Fitting a nanobody to the ribonuclease VapC

The surface this nanobody covered on VapC, a ribonuclease from Pseudomonadota, was a leucine-rich patch between helices, bordered by lysines and an acidic loop.

Target sequence: MIAVDTNILVRCLTLDDPAHVPAAKALLAHGDGVFVAKTVLLELEWVLRAAYKLSQPTIQSALEKLLGLPNLSVENPNHVAQALDGYSRGLDFADALHLAASPADEGLFSFDARFVSVAAAAGHLVRLAGSVPAAPGA

Starting nanobody: EVQLVESGGGLVQAGGSLGLSCSASGLTVEDYAMGWYRQAPGKQREFVARIFGFDVTKYADTVKGRFTISRDNAKNTVYLQMNSLKPEDTAVYYCSSWAKLEDDYWGQGTLVTVSS

This is the structural model for those sequences.
């Protein structure tokens, strides 16, 4: 089983460097399987959004099509599946993946009230960090 | 030599549909981001649609829901299906490849006229 980095995936998805596309596609077709880390998926979503200016529905579709490849294995597929569901419901992809990777017993804490609200609507516990006293020395 | 040849343009009534084709030679459409642009008389050329790897697509806001870009890799051809056409869709439509910003290939264009 081989692993691929974000740039291999970017070449196959965007086709922005045609000279390297055949080699990148050959790696994704590797017969003994291809591994993709969660950190690679996290970077991939950011690159597609920030550098290529793709919308969330377009990036959602791209990630789902990529992960549908029969020879591709992803790190912690349960976390990735939950993250994609959260992403479809309005979570930033990074937030959705952090939440999916977090222990469920006490919940994930955040100062981001929108994250808390959207996660709750999707059925996940994210807790708003309480008011903190003014920081000493601040 | 890369050549992109558009076809399927013509006159169509408002509300009608028209399909454009772009036959490529000298490049493999499967390995390129392919797109459509249009230019109305007296206006700047504008983006219409692009297709990326895994058939991921992007559309201009003015055509979303009405136009569909697709490709047939076996025929080395890109398509633009245009539905619910409006007079403001009247333009010369160009097929293009998109690779690094400096390596774009362009077809000669095909005229689409939408009458009211």
């Amino acid at each position: 089983m081989i692993a691929v980095d974000t740039n291999i995936l970017v070449r196959c998805l965007t086709l922005d460097d045609p000279a390297h596309v055949p080699a990148a596609k050959a790696l994704l077709a590797h017969g003994d399987g291809v591994f993709v880390a969660k950190t690679v998926l996290l970077e991939l979503e950011w690159v597609l959004r920030a550098a290529y200016k793709l919308s969330q529905p377009t990036i959602q579709s791209a990630l789902e099509k990529l992960l549908g490849l029969p020879n591709l294995s992803v790190e912690n597929p349960n976390h990735v599946a939950q993250a994609l569901d959260g992403y479809s419901r309005g979570l930033d992809f990074a937030d959705a993946l952090h939440l999916a990777a977090s222990p469920a017993d006490e919940g994930l804490f955040s100062f981001d009230a929108r994250f808390v609200s959207v996660a709750a609507a999707a059925g996940h516990l994210v807790r708003l960090a309480g008011s903190v006293p003014a920081a000493p020395g601040a | 030599e890369v050549q992109l040849v558009e076809s399927g343009g013509g006159l169509v009534q408002a509300g009608g549909s028209l399909g454009l084709s772009c036959s490529a030679s000298g490049l493999t459409v499967e390995d390129y981001a392919m797109g459509w642009y249009r230019q109305a008389p007296g206006k700047q050329r504008e983006f219409v649609a692009r297709i990326f790897g895994f058939d991921v697509t992007k559309y201009a806001d003015t055509v979303k829901g009405r136009f569909t870009i697709s490709r047939d890799n076996a025929k080395n051809t890109v398509y633009l299906q245009m539905n619910s056409l409006k007079p403001e869709d009247t333009a010369v439509y160009y097929c293009s490849s998109w690779a690094k910003l400096e390596d774009d290939y362009w077809g000669q264009g095909t005229l689409v006229t939408v009458s009211s």

All structures and binding outcomes here came from computation rather than measurement. Numbering is sequential along each chain, with no antibody scheme.

All three binding loops initially reached VapC. CDR1 lay by the target's Pro18, Val21 and Lys25, CDR2 covered the patch around Leu13, and CDR3 met Asp16. Each mutant was built on and compared with the template, meaning the best design so far.

Mutant p.Phe54Ile + p.Asp55Glu behaved in the prediction as a severely compromised binder. The binder's Phe54 had rested against target Cys12, Leu13, Lys65 and Leu69, while Asp55 only grazed Lys65. No reliable placement emerged for the mutant. A shorter, branched isoleucine may have covered the patch poorly, though the changes were not tested separately.

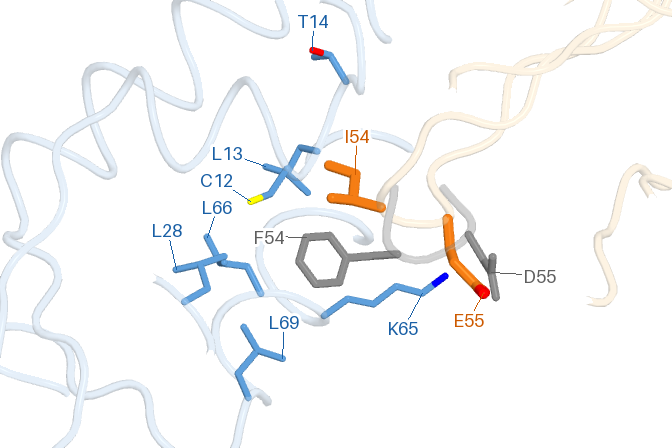
The p.Phe54Ile + p.Asp55Glu mutant laid onto the template's pose, with old side chains gray, new ones orange and target residues, including Leu13 and Lys65, blue. The close-ups each come from a single predicted structure, whose polar contacts are dashed; the description keeps to bonds found in a majority of the models.

With p.Asp31Ser + p.Tyr32Asp + p.Thr57Pro, predicted binding got far worse. Binder Asp31 had formed a salt bridge with target Lys25, Tyr32 had leaned on target Pro18, and Thr57 had skimmed target Thr58. The new arrangement was uncertain, but losing that charge pair, removing the ring and constraining the backbone with proline could all have hurt.

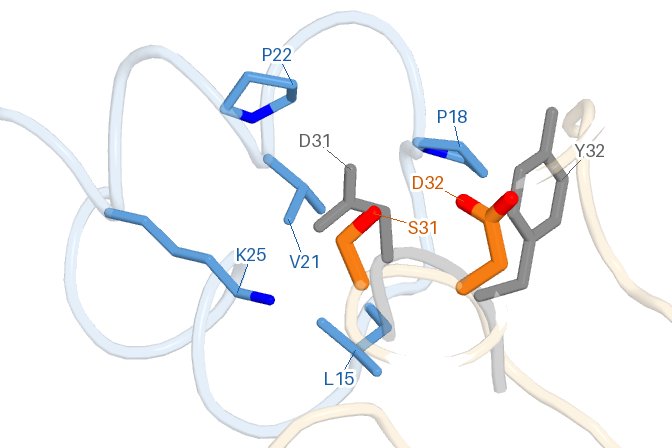
Changes p.Asp31Ser + p.Tyr32Asp overlaid on the template's pose, near target Pro18, Val21 and Lys25.

According to the prediction, p.Lys58Glu + p.Trp98Leu + p.Lys100Tyr bound better than the template. Binder Lys58 had hovered near target Lys53, whereas Glu58 hydrogen-bonded to target Thr58. Leu98 gave up the tryptophan's contact with target Tyr52, which binder position 100 picked up while losing its backbone bond to target Asp16. The new hydrogen bond and relief of like charges may have outweighed the losses. This mutant became the template.

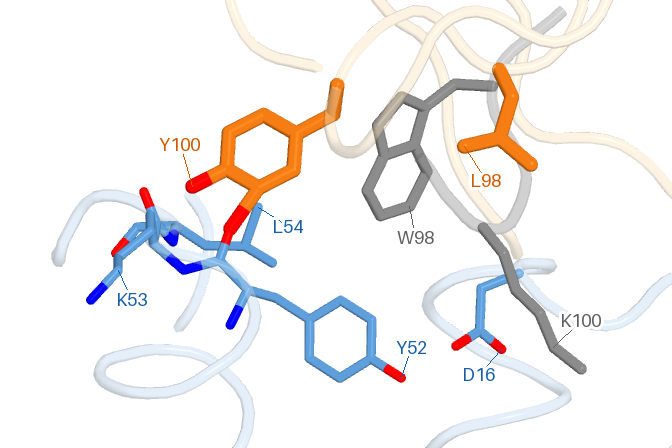
Changes p.Trp98Leu + p.Lys100Tyr near target Asp16 and Tyr52, with the old binder laid onto the new pose.

The modelled interaction of p.Gly53Trp + p.Tyr100Asp lost a great deal of strength against the template. Binder Gly53 had shared a backbone hydrogen bond with target Leu13, and Tyr100 had touched target Tyr52. The mutant could not be placed with confidence. Tryptophan plausibly crowded a spot where the two backbones came close.

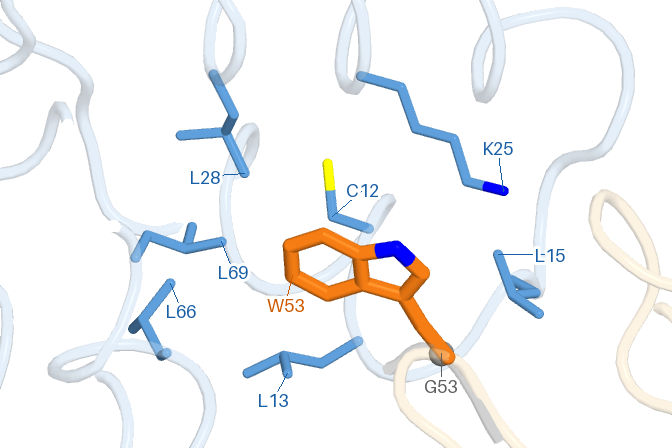
Change p.Gly53Trp among target Cys12, Leu13 and Leu15.

Mutant p.Phe52Leu + p.Gly53Arg + p.Leu98Glu + p.Tyr100Asp came out as a much poorer predicted binder. Arg53 kept the backbone bond and added contacts, but brought positive charge near target Lys25, while Asp100 put negative charge beside target Asp16. Binder Leu52 loosened from target Leu54, Glu98 found no lasting partner, and CDR1 lost contacts. Repulsion and looser packing probably both contributed.

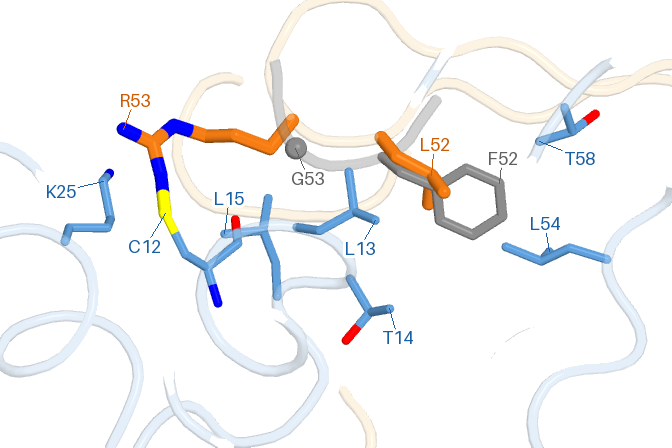
Changes p.Phe52Leu + p.Gly53Arg with target Leu13, Lys25 and Leu54.

When it came to p.Val56Lys + p.Leu101Ile, computed binding got much worse. Binder Val56 had sat against target Ser61 and Ala62, while Leu101 had only brushed target Asp16. There was no dependable structure to inspect, but a long, positive lysine may have fitted badly against a helix that also carried the target's Lys65.

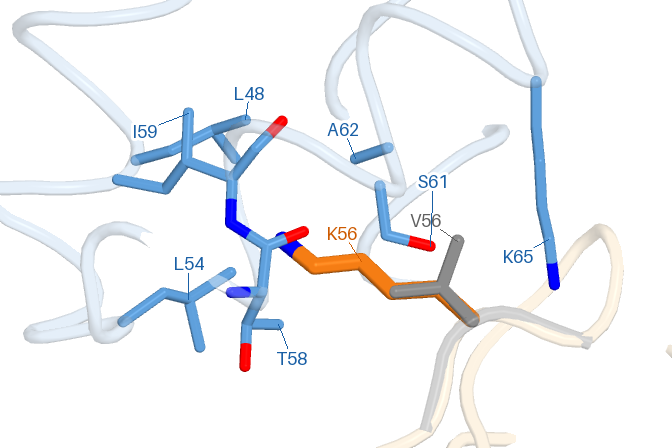
Change p.Val56Lys overlaid on the template's pose, beside target Ser61, Ala62 and Lys65.

The prediction had p.Asp31Glu + p.Phe52Leu + p.Val56Ala binding far worse than the template. Glu31 still touched target Val21 but lost the salt bridge to Lys25, suggesting that reach mattered as well as charge. Leu52 stayed against target Leu54, while the smaller Ala56 scarcely reached target Ala62. Binder Tyr100 also left target Tyr52.

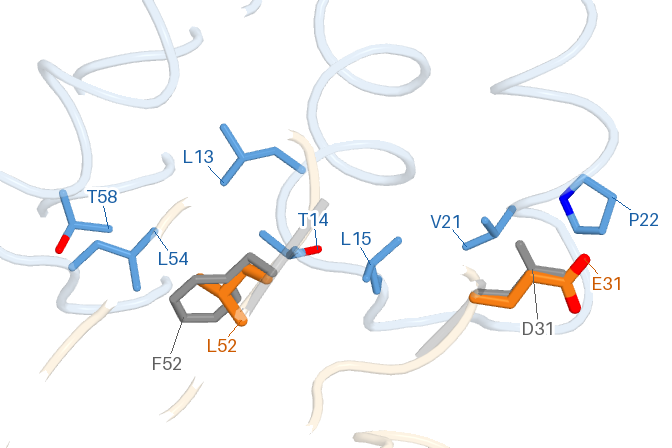
Changes p.Asp31Glu + p.Phe52Leu with target Val21 and Leu54.

The interaction made by p.Tyr100Gly + p.Asp104Ala kept roughly the template's predicted strength. Glycine surrendered the ring contact with target Tyr52, binder Phe52 regained an earlier contact with target Thr14, and position 104 had no steady partner before or after. The Tyr100 ring seemed dispensable, but neither change was carried forward.

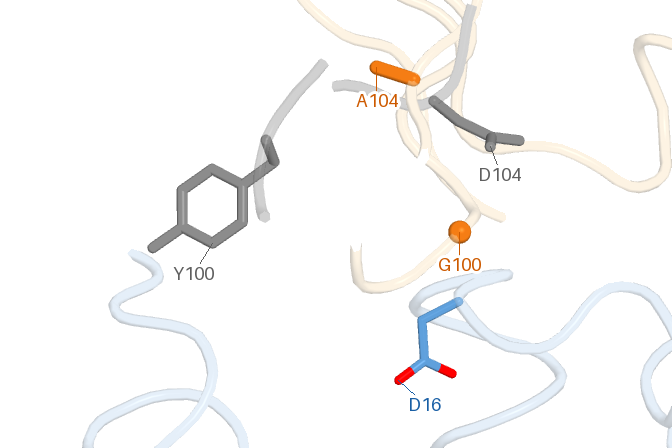
Changes p.Tyr100Gly + p.Asp104Ala and target Asp16, with the old binder laid onto the new pose.

Mutant p.Tyr32Thr + p.Phe54Trp + p.Ala99Tyr + p.Leu101Met behaved as an improved binder in the prediction. Trp54 retained target Cys12, Leu13, Leu28 and Lys65, exchanged Leu69 for Leu66, and bonded to Lys65 through its backbone. Tyr99 took over target Pro18 as Thr32 let go, and Met101 replaced binder Tyr100 against target Tyr52. Binder Phe52 and Val56 also closed onto target Leu13. Fuller hydrophobic coverage may explain the gain, and all four changes entered the template.

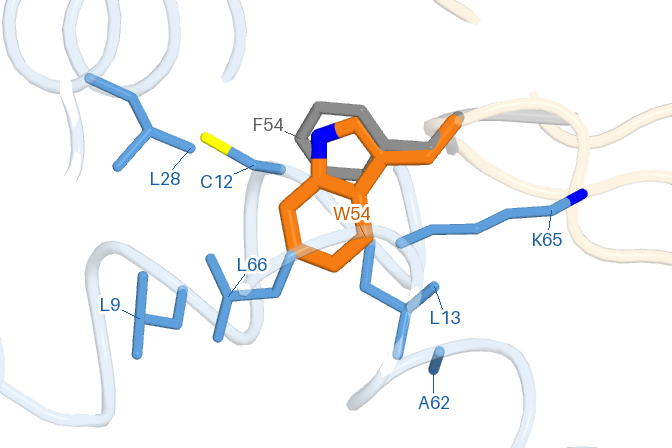
Change p.Phe54Trp among target Cys12, Leu13, Leu28 and Leu66.

For p.Thr32Tyr + p.Ala33Gly + p.Trp54Phe + p.Tyr100Gly, expected binding got worse. Tyr32 recovered target Pro18, and Gly33 stayed in light contact. However, Phe54 traded target Leu66 back for Leu69, and binder Phe52 and Val56 slipped off target Leu13. Gly100 kept the template's backbone bond to target Asp16 but lost Asp17. This fitted a benefit from tryptophan without isolating it.

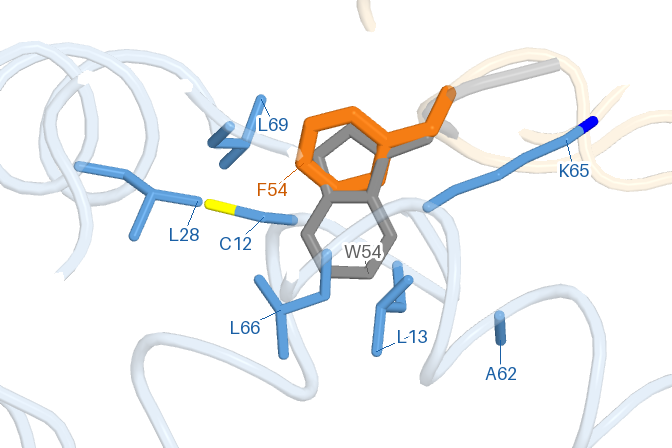
Change p.Trp54Phe with target Leu13, Leu66 and Leu69.

By the prediction, p.Trp54Ala + p.Val56Pro bound far more weakly than the template. Both original residues had covered target Leu13, with Trp54 also reaching the surrounding leucines. No trustworthy pose was found. Alanine presumably left the patch bare, and proline may have distorted CDR2.

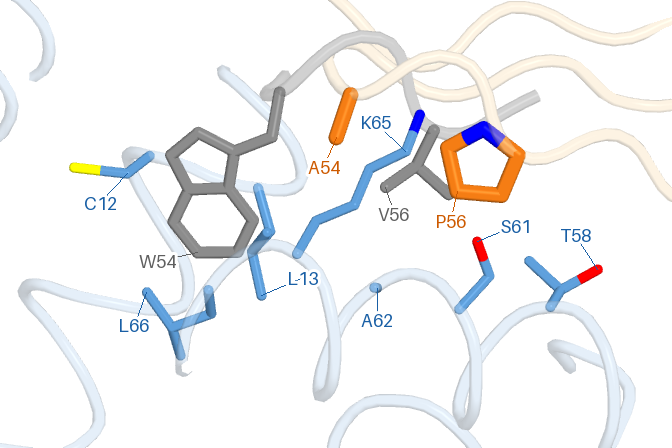
Changes p.Trp54Ala + p.Val56Pro near target Leu13, Ala62 and Leu66.

The computed interaction of p.Tyr99Val + p.Tyr100Asp held about the strength of the template, which stayed in place. Val99 only skimmed target Pro18, where tyrosine had rested, and Asp100 lost hold of target Asp16 and Asp17. The contacts did not explain why these losses cost so little.

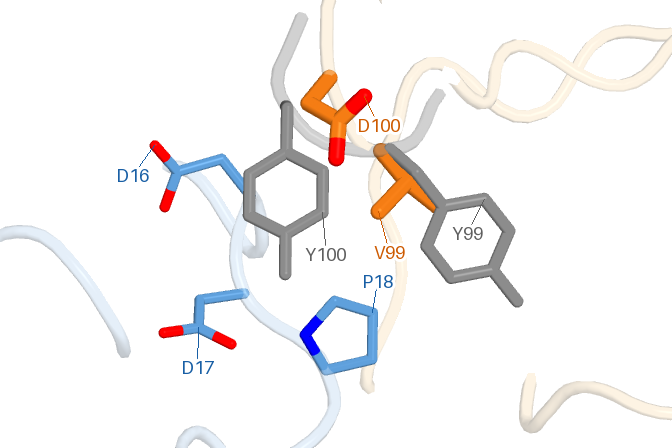
Changes p.Tyr99Val + p.Tyr100Asp beside target Asp16, Asp17 and Pro18.

Mutant p.Glu30Ile + p.Gly53Ser was modelled as a weaker binder. Ile30 preserved the backbone bond to target Lys25, and Ser53 added hydrogen bonds to the backbone of target Cys12 and Leu13. Binder Asp55, however, lost its backbone bond to target Lys65. Even a small side chain at 53 may have nudged CDR2 out of position.

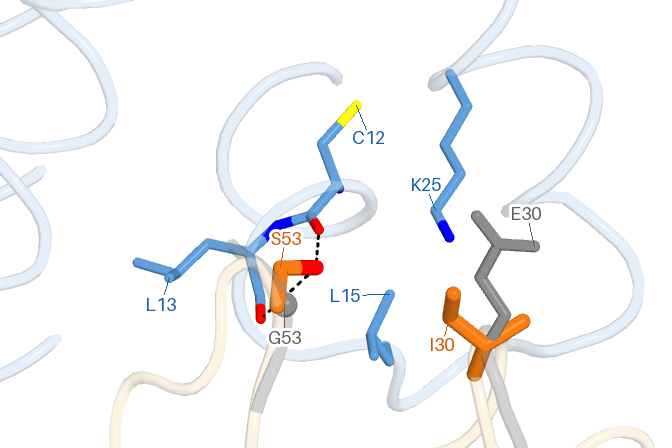
Changes p.Glu30Ile + p.Gly53Ser with target Cys12, Leu13 and Lys25.

With p.Phe52Tyr + p.Asp104Ala, predicted binding got better. The binder's new Tyr52 met target Leu13, Thr14 and Leu54 just as phenylalanine had, and position 104 still lacked a stable contact. Elsewhere, binder Leu98 settled against target Asp16, and the Met101 backbone bonded to it. Contacts at the changed sites did not explain the gain, which may have been indirect. Both changes joined the template.

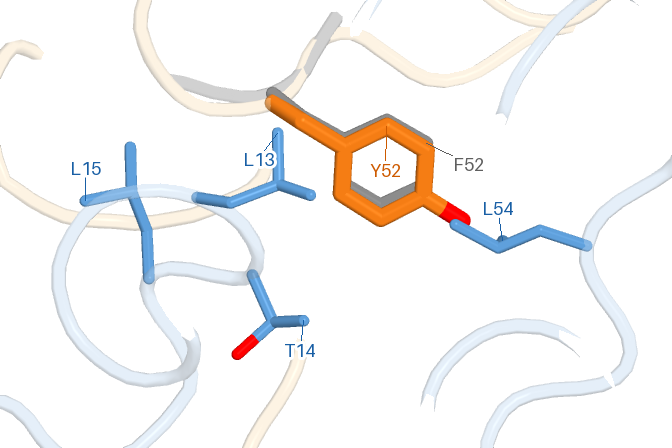
Change p.Phe52Tyr beside target Leu13, Thr14 and Leu54.

According to the prediction, p.Glu30Ser + p.Gly53Leu + p.Tyr99Val + p.Met101Tyr bound much worse than the template. Ser30 kept its backbone bond. Leu53 pressed against target Cys12, Leu13 and Leu15, apparently displacing its neighbors: binder Tyr52 lost Leu13, Trp54 lost Cys12, and Asp55 lost its bond to target Lys65. In CDR3, Val99 left target Pro18, and Tyr101 lacked the bond to target Asp16.

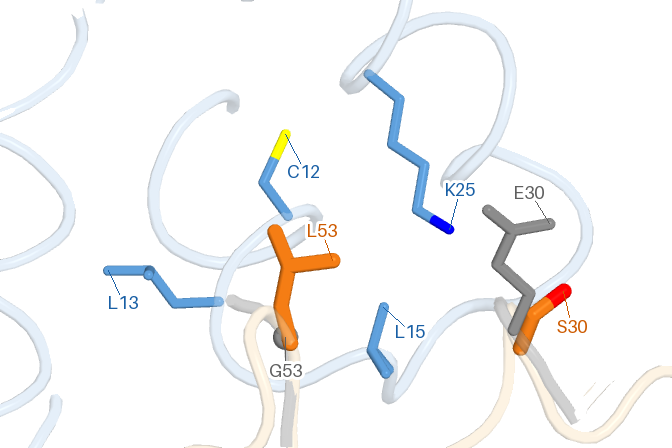
Changes p.Glu30Ser + p.Gly53Leu near target Cys12, Leu13, Leu15 and Lys25.

The interaction made by p.Asp31Ser + p.Tyr52Asp + p.Gly53Ala + p.Tyr100Phe fell far below the template's predicted strength. The changes removed the salt-bridge partner of target Lys25, put a charge where a ring had met target Leu13 and Leu54, added bulk at 53, and deleted the hydroxyl that had probably bonded to target Asp17. Without a credible pose, any of these could have contributed.

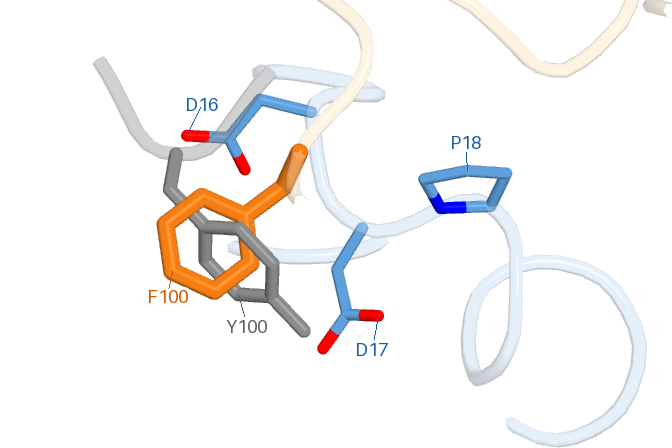
Change p.Tyr100Phe overlaid on the template's pose, beside target Asp16, Asp17 and Pro18.

The best design overall carried p.Tyr32Thr + p.Phe52Tyr + p.Phe54Trp + p.Lys58Glu + p.Trp98Leu + p.Ala99Tyr + p.Lys100Tyr + p.Leu101Met + p.Asp104Ala. It was predicted to bind far better than the starting nanobody, through a confidently modelled interface.

Final sequence: EVQLVESGGGLVQAGGSLGLSCSASGLTVEDTAMGWYRQAPGKQREFVARIYGWDVTEYADTVKGRFTISRDNAKNTVYLQMNSLKPEDTAVYYCSSLYYMEDAYWGQGTLVTVSS

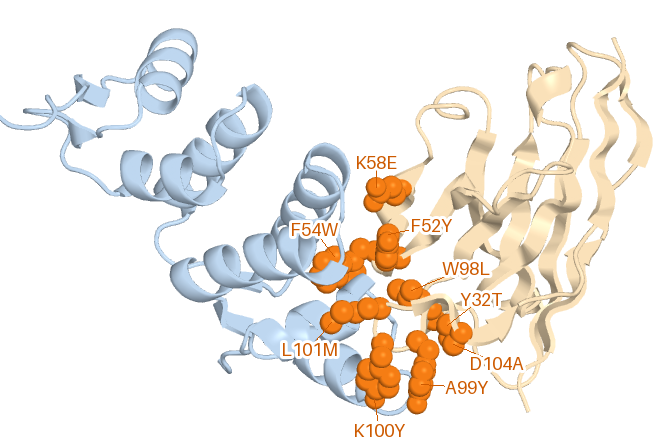
The whole final complex, with the target pale blue, the binder pale orange and side chains that differ from the start as orange spheres.

On this face of VapC, the predictions favored a close-fitting CDR2 over the target's Leu13 patch: an aromatic ring at binder position 52, glycine at 53, a large aromatic such as tryptophan at 54, and a compact hydrophobic valine at 56. At the rim, the favored designs paired binder Asp31 with target Lys25 and binder Glu58 with target Thr58. CDR3 held the target's Asp16 loop largely through backbone bonds, set Met101 against target Ala51 and Tyr52, and appeared more tolerant at 99 and 100.

Because changes always came in groups, these preferences remain inferences. The predictions argued against any side chain at binder position 53, shrinking the rings at 52 or 54, replacing Asp31 or Val56, putting proline in CDR2, and bringing like charges close to the target's Lys25 or Asp16.